Designing a minibinder for an RNA 2',3'-cyclic phosphodiesterase

The target, an RNA 2',3'-cyclic phosphodiesterase from a Gammaproteobacteria bacterium, has this sequence: MAGTVTEFLLEPVLTDDSQTDAIKKRRLFFALWPSEKQRQIIDSAIEPCKASLAGKWISRDNLHVTLVFIGGFPEKDIPALQAAAANIRSPAIRLRFERIDFWARPKIMCLQADFFPSQLIELVRSLEKAATRFGFQPEKRSYQPHMTIARRARFFESIRLAQPVELQWSDFHLIESVSTPAGVQYKPLKQ

The 63-residue minibinder starts as: MIELLRIRARNGVMWVLRDGGRIYFLDANGRVLDVLDADVSEELIYEYLEALEEMIREAEEER

Predicted complex (target, then binder):
Amino acid sequence: MAGTVTEFLLEPVLTDDSQTDAIKKRRLFFALWPSEKQRQIIDSAIEPCKASLAGKWISRDNLHVTLVFIGGFPEKDIPALQAAAANIRSPAIRLRFERIDFWARPKIMCLQADFFPSQLIELVRSLEKAATRFGFQPEKRSYQPHMTIARRARFFESIRLAQPVELQWSDFHLIESVSTPAGVQYKPLKQ
Amino acid sequence: MIELLRIRARNGVMWVLRDGGRIYFLDANGRVLDVLDADVSEELIYEYLEALEEMIREAEEER
Repeated sequence: MAGTVTEFLLEPVLTDDSQTDAIKKRRLFFALWPSEKQRQIIDSAIEPCKASLAGKWISRDNLHVTLVFIGGFPEKDIPALQAAAANIRSPAIRLRFERIDFWARPKIMCLQADFFPSQLIELVRSLEKAATRFGFQPEKRSYQPHMTIARRARFFESIRLAQPVELQWSDFHLIESVSTPAGVQYKPLKQ
Repeated sequence: MIELLRIRARNGVMWVLRDGGRIYFLDANGRVLDVLDADVSEELIYEYLEALEEMIREAEEER
């Protein structure tokens, strides 16, 4: 139901991002995390396209493929979440990225894999299940593996990469999103 | 249905309004900073919030 923006919108409303009084939360997600060599491969594939595209490029150190977005998560429960995830075995996951797409709704540029193994979906589902013990609600949308490379992007027609990016992982990581004076940094949490 | 969310960013408070098929991002004064299609995942909403956080930081550094 669409409504008009009114003075009512200036009243505070509790949000998922508002910390309740005593509980400290950290922003978390599970991801496939590129190695330094893989980041160099990604950078080399994207670089020729940058001059023709408009957006805020993601720091190379923040490149990733999200498996499960968790969001704000109680700090006290992180060890239990890590223990639950440690029981999940990651198979070898191979993804091939052949183009840069513009996703109009979130206004991002991303590398998108058109084909991906069923084992990736099984891994995502296993991680979602592990998180539900802590009140996590799985996303209803179908999982689409992608790598965000720029934000606040302007429209462009999809660009096929001259050199497709083929990456493989056999591990996943629990990642924290940390706001710093230098910007948002993604940091893998130690097992 | 109209939902109003308050997001405390590092450099200030932002408001997030979900109004029908759109999500509005407002500064503390109620000025619209940007609008997204409401049919996006929670992950992508947070990615956009992180981008707005960086934009606010960059504007402060230019002062």

The site combines a largely nonpolar helix near the target's N terminus with strands and loops bearing aromatic, hydroxyl and basic side chains. All structures and binding effects here are model predictions, and experiments might show something different. The starting design, which has no reliable placement on the target, serves as the first lead.

1. What happens when the binder receives R8→E in its first strand, D19→E in its second and V32→L in a loop? Predicted affinity is much higher, and this becomes the current lead. The binder now has a defined pose, in which E8 forms a salt bridge with target R27 and a hydrogen bond to the backbone of target G72. E19 rests on target L9, while L32 grazes target T6. Turning a positive charge negative beside an arginine plausibly helps, though the three replacements are not separated.

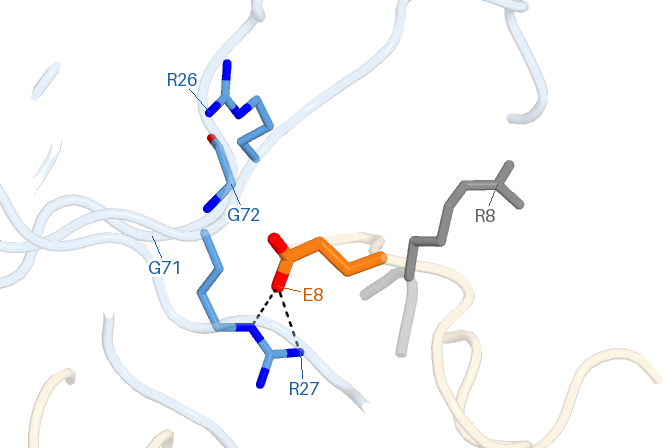
R8→E near target R27 and G72, with the old side chain gray, the new one orange and target residues blue. These views use one predicted model apiece and draw its polar contacts as dashes; the text counts only contacts that most of the models share.

2. How does the lead respond to I2→A and R10→Y in loops, with E43→Q and E53→A in the helix? The calculation strongly disfavors the set, and no reliable pose remains. In the lead, I2 lies against target F8 and L9, R10 hydrogen-bonds to target S177, E43 to target T66, and E53 pairs with target R27. The alanines remove nonpolar bulk and a charge, but any of the four replacements could contribute.

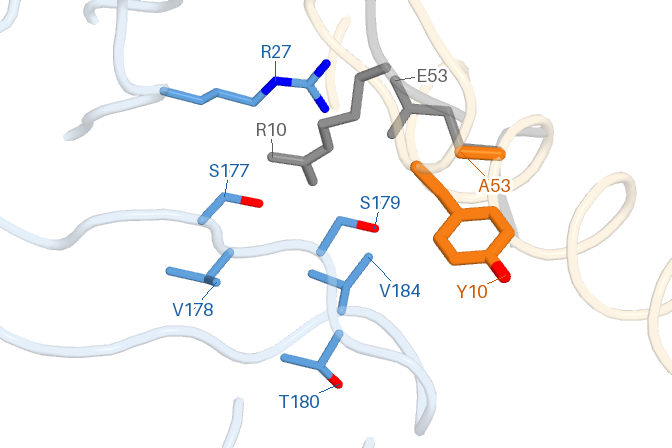
R10→Y and E53→A, shown with target R27, S177 and S179.

3. What do E42→K and E47→Y do in the helix? They are expected to reduce affinity sharply, again leaving the placement uncertain. E42 has a backbone hydrogen bond to target E139, while E47 hydrogen-bonds to target T148 and pairs with target R151. A rigid tyrosine may fit poorly there, and the added positive charge may be unwelcome on an arginine-rich surface.

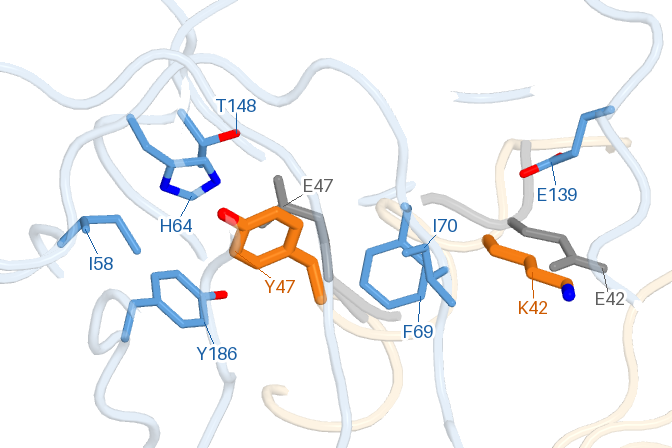
E47→Y and E42→K, with target F69, E139 and T148.

4. Is the loop replacement R10→Y useful alongside A51→S and M55→I in the helix? Predicted affinity is lower. Y10 gives up arginine's hydrogen bonds to target S177, and its closeness to the like-charged target R27, to lie along target S179, T180 and P181. S51 still meets target R151 and R152, and I55 still meets the latter. Binder E50 loses its salt bridge to target R27, but new hydrogen bonds appear elsewhere, so the contacts leave the decline unexplained.

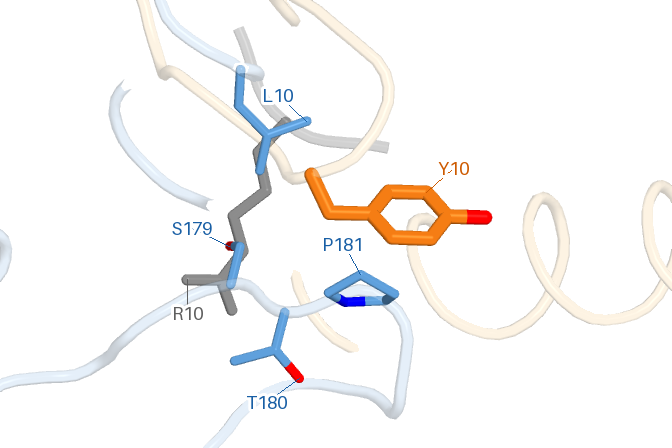
R10→Y beside target S179, T180 and P181.

5. What if R10→Y is paired with I7→F in the first strand? This pair is favored by the calculation and is carried forward. Where I7 has no lasting contact, F7 lies against target R27, and aromatic rings often suit arginine's flat, charged end. Y10 again covers target S179 through P181, and binder L4 gains contact with target L10. Since Y10 also appears in trial 4, its companions probably decide the difference.

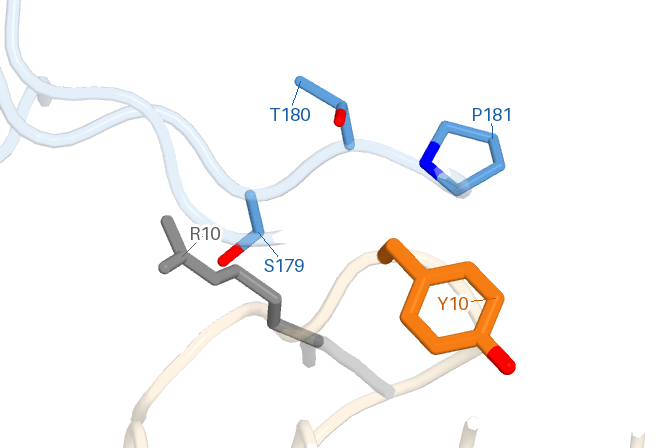
R10→Y, with the target segment from S179 to P181.

6. Where do the helix replacements E43→P, E50→R and E61→L take the design? Predicted affinity is far lower, with no dependable pose. In the current lead, E50 pairs with target R151 and hydrogen-bonds to target S177 and Y186, so arginine would put like charges together. Proline cannot reproduce E43's side-chain bond to target T66 and may distort the helix. E61 only brushes target P181, making it a less likely cause.

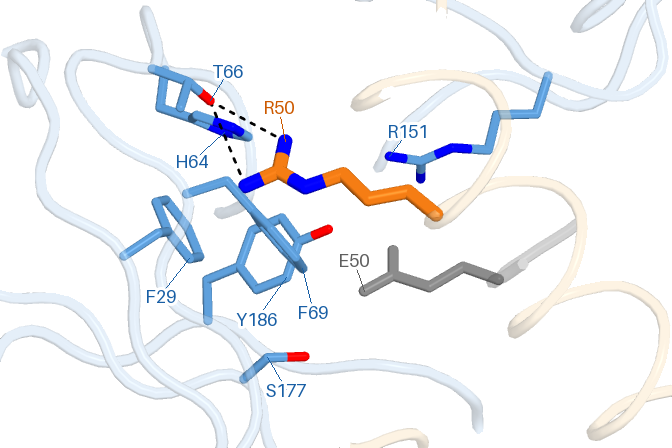
E50→R among target R151, S177 and Y186.

7. How do L17→M in the second strand and E43→N in the helix fare? A large reduction in affinity is expected. The shorter N43 still touches target F69 but no longer reaches target T66. L17 packs against target L9 and L10, whereas M17 only skims the latter, and binder W15 loses target L10 and V13. Two separate parts of the interface thus appear to loosen.

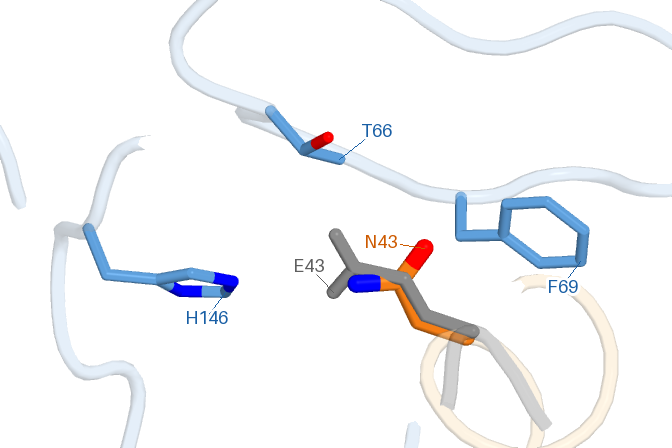
E43→N near target T66, F69 and H146.

8. What follows from I2→A in a loop, A9→S in the first strand and A51→D in the helix? The calculation disfavors them. D51 adds salt bridges to target R151 and R152, but binder E47 loses its hold on target T148. A2 drops a faint contact with target L9, and S9, like alanine, hardly meets target S179. The new charge pairs may not repay the lost contacts, or the cost of aspartate within a helix.

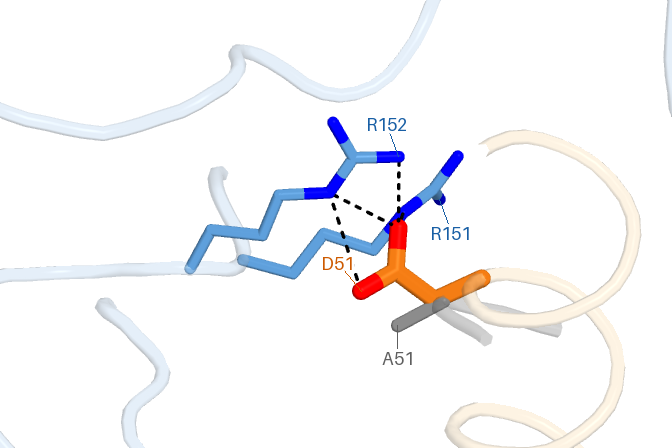
A51→D beside target R151 and R152.

9. What is the effect of N11→F in a loop with E42→Q, E47→M and A51→S in the helix? They are expected to enhance affinity, and all four enter the current lead. M47 trades a hydrogen bond and a salt bridge for packing against target T148 and R151, which its flexible, nonpolar chain may suit. Q42 keeps target F69 and adds packing and a backbone hydrogen bond with target E139, perhaps because a repelling charge is gone. S51 retains only target R152, and position 11 makes no lasting contact before or after. No single replacement can be credited.

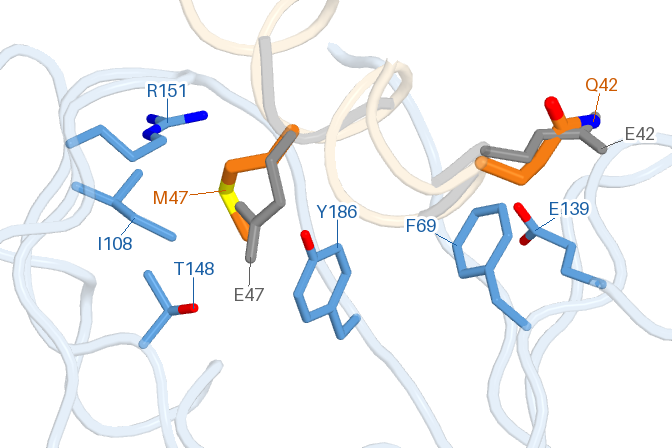
E47→M and E42→Q, with target F69, E139, T148 and R151.

10. How does the binder take F7→H and W15→N in its strands, plus L32→W in a loop? Predicted affinity is much lower, and the pose moves. H7 hydrogen-bonds to target R27 in place of packing against it, and W32 meets target F8 instead of target A2. The small, polar N15 abandons target L10 and V13, as does binder L4. Loss of this nonpolar cover is a likely contributor.

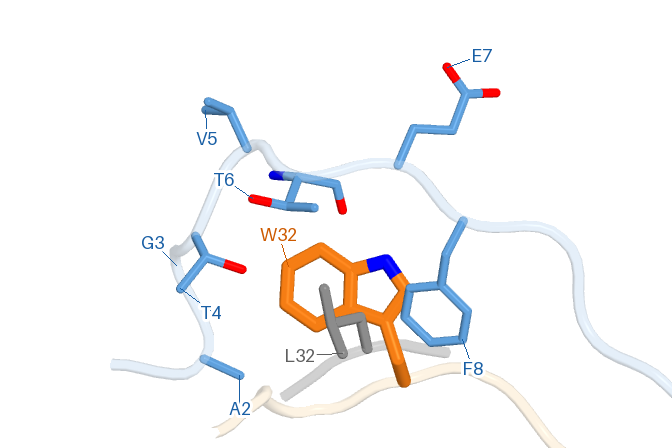
L32→W alongside target residues A2 through F8.

11. What about two histidines in the helix, E43→H and Y46→H? The pair is strongly disfavored by the calculation. H43 preserves glutamate's contacts with target T66 and F69. H46 stays against target R27 and F69 and gains a hydrogen bond to target S177, but loses tyrosine's contact with target G71 and its bond to the backbone of target G72. Shorter reach at 46 or lost charge at 43 may matter, though the contacts only partly explain so large a drop.

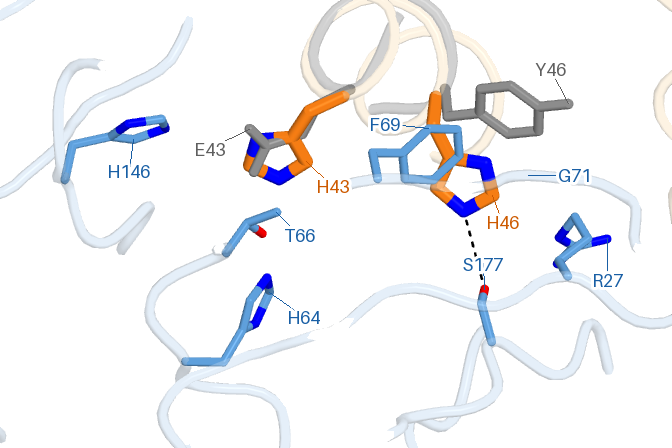
E43→H and Y46→H, with target R27, T66, F69, G71 and S177.

12. What comes of L17→Y and L26→K in the strands, with Y48→M and E50→V in the helix? These are expected to reduce affinity, and the binder shifts. Position 17 loses target L9, and position 26 loses target T6 and L10, a patch that probably suits leucine better. V50 touches target R151 and V184 but cannot make glutamate's salt bridge or its hydrogen bonds to target S177 and Y186. M48 keeps tyrosine's contact with target P106.

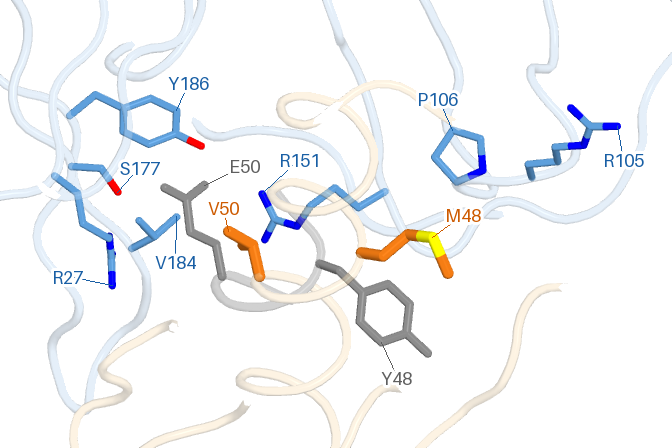
E50→V and Y48→M, with target P106, R151, S177 and Y186.

13. How do the loop replacements G30→T and D39→Y compare with the current lead? Their predicted affinity is lower. T30 touches target L10 but lacks glycine's backbone hydrogen bond to target T6. Y39 only grazes target R141, where aspartate forms a salt bridge. Binder V40 also loses its backbone bond to that arginine, and binder E54 its pairing with target R151. The lost polar links probably outweigh the added packing.

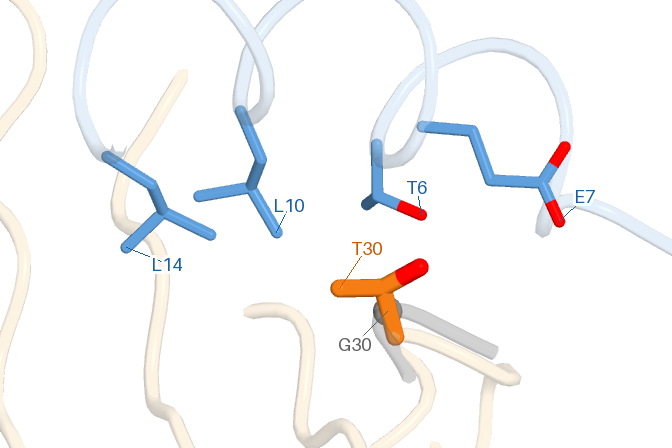
G30→T near target T6 and L10.

14. Do L44→I and M55→I in the helix make a difference? Predicted affinity is essentially unchanged, so the lead stays. I44 keeps target P106 but loses target W103, while I55 meets target R152 as methionine does. Binder M47 gains target I108, which may help offset the loss.

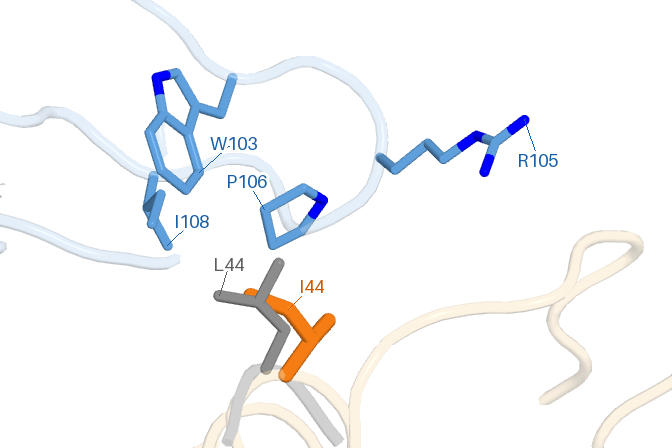
L44→I near target W103, P106 and I108.

15. And L44→I with A9→S in the first strand and D37→P in a loop? The calculation shows no clear preference, and the set is not kept. I44 again loses target W103, and position 9 remains barely in touch with target S179. P37 rests on target R105, which aspartate only brushes, and binder D39 switches its salt bridge from target R141 to that arginine. These exchanges seem to balance.

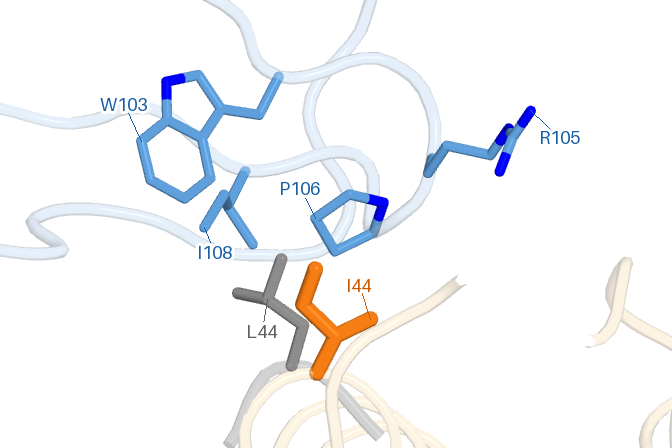
L44→I, with target W103, R105 and P106.

16. What results from V40→T in a loop and M55→I in the helix? Affinity is expected to stay about level, leaving the lead in place. T40 keeps valine's hydrogen bond to target R141, which uses the backbone and so need not depend on the side chain. I55 again maintains contact with target R152.

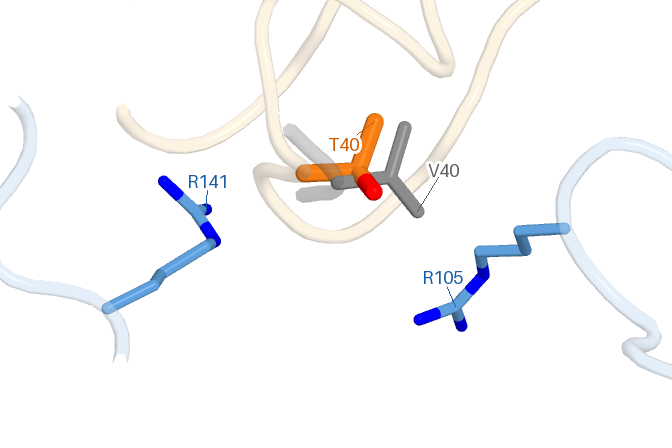
V40→T beside target R105 and R141.

17. What does combining D37→P, L44→I and M55→I achieve? Predicted affinity is much the same, and none is adopted. P37 moves into fuller contact with target R105, I55 stays on target R152, and binder D39 loses its salt bridge to target R141. Here I44 retains both target W103 and P106, so isoleucine does not always forfeit the tryptophan.

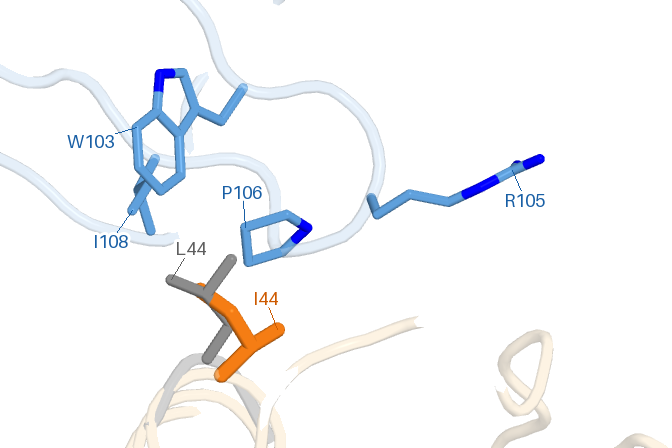
L44→I amid target W103, R105, P106 and I108.

The best design overall comes from trial 9 and carries the replacements of trials 1, 5 and 9. It has a confidently modelled interface and far higher predicted affinity than the start.

Its sequence is: MIELLRFEAYFGVMWVLREGGRIYFLDANGRLLDVLDADVSQELIYMYLESLEEMIREAEEER

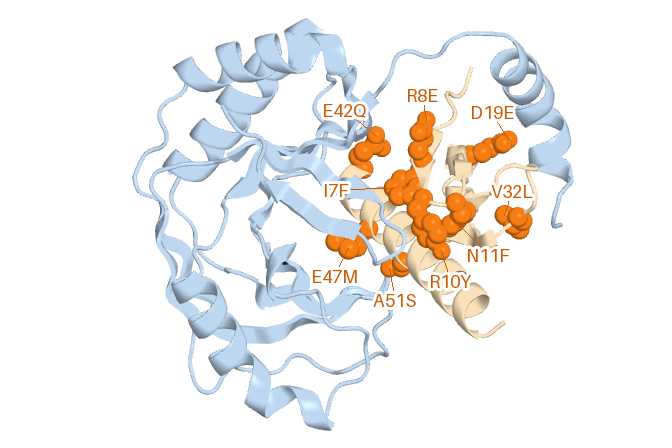
The final complex, with the target pale blue, the binder pale orange and side chains that differ from the start as orange spheres.

The predictions favor nonpolar cover for the target's N-terminal helix, supplied by binder L4, W15, L17 and L26 around target T6, L9, L10 and V13. Near target R27 they favor binder F7, E8 and Y46, with the tyrosine reaching the backbone of target G72. Binder Y10 lies on target P181, Q42 beside target E139, and the flexible M47 against target T148.

They also favor keeping well-placed acids on the binder: D39 for target R141, E43 for target T66, and E50 for target R151, S177 and Y186. Binder E54 and E58, never varied, pair with target K56 and R152. Conservative replacements at binder positions 40, 44 and 55 appear tolerated.

The calculations argue against replacing E43 or E50, adding positive charge to the binder's helix, and putting polar residues at 15 or 26. An extra salt bridge does not guarantee higher predicted affinity. Because every trial changes several residues, these preferences are inferences from combinations.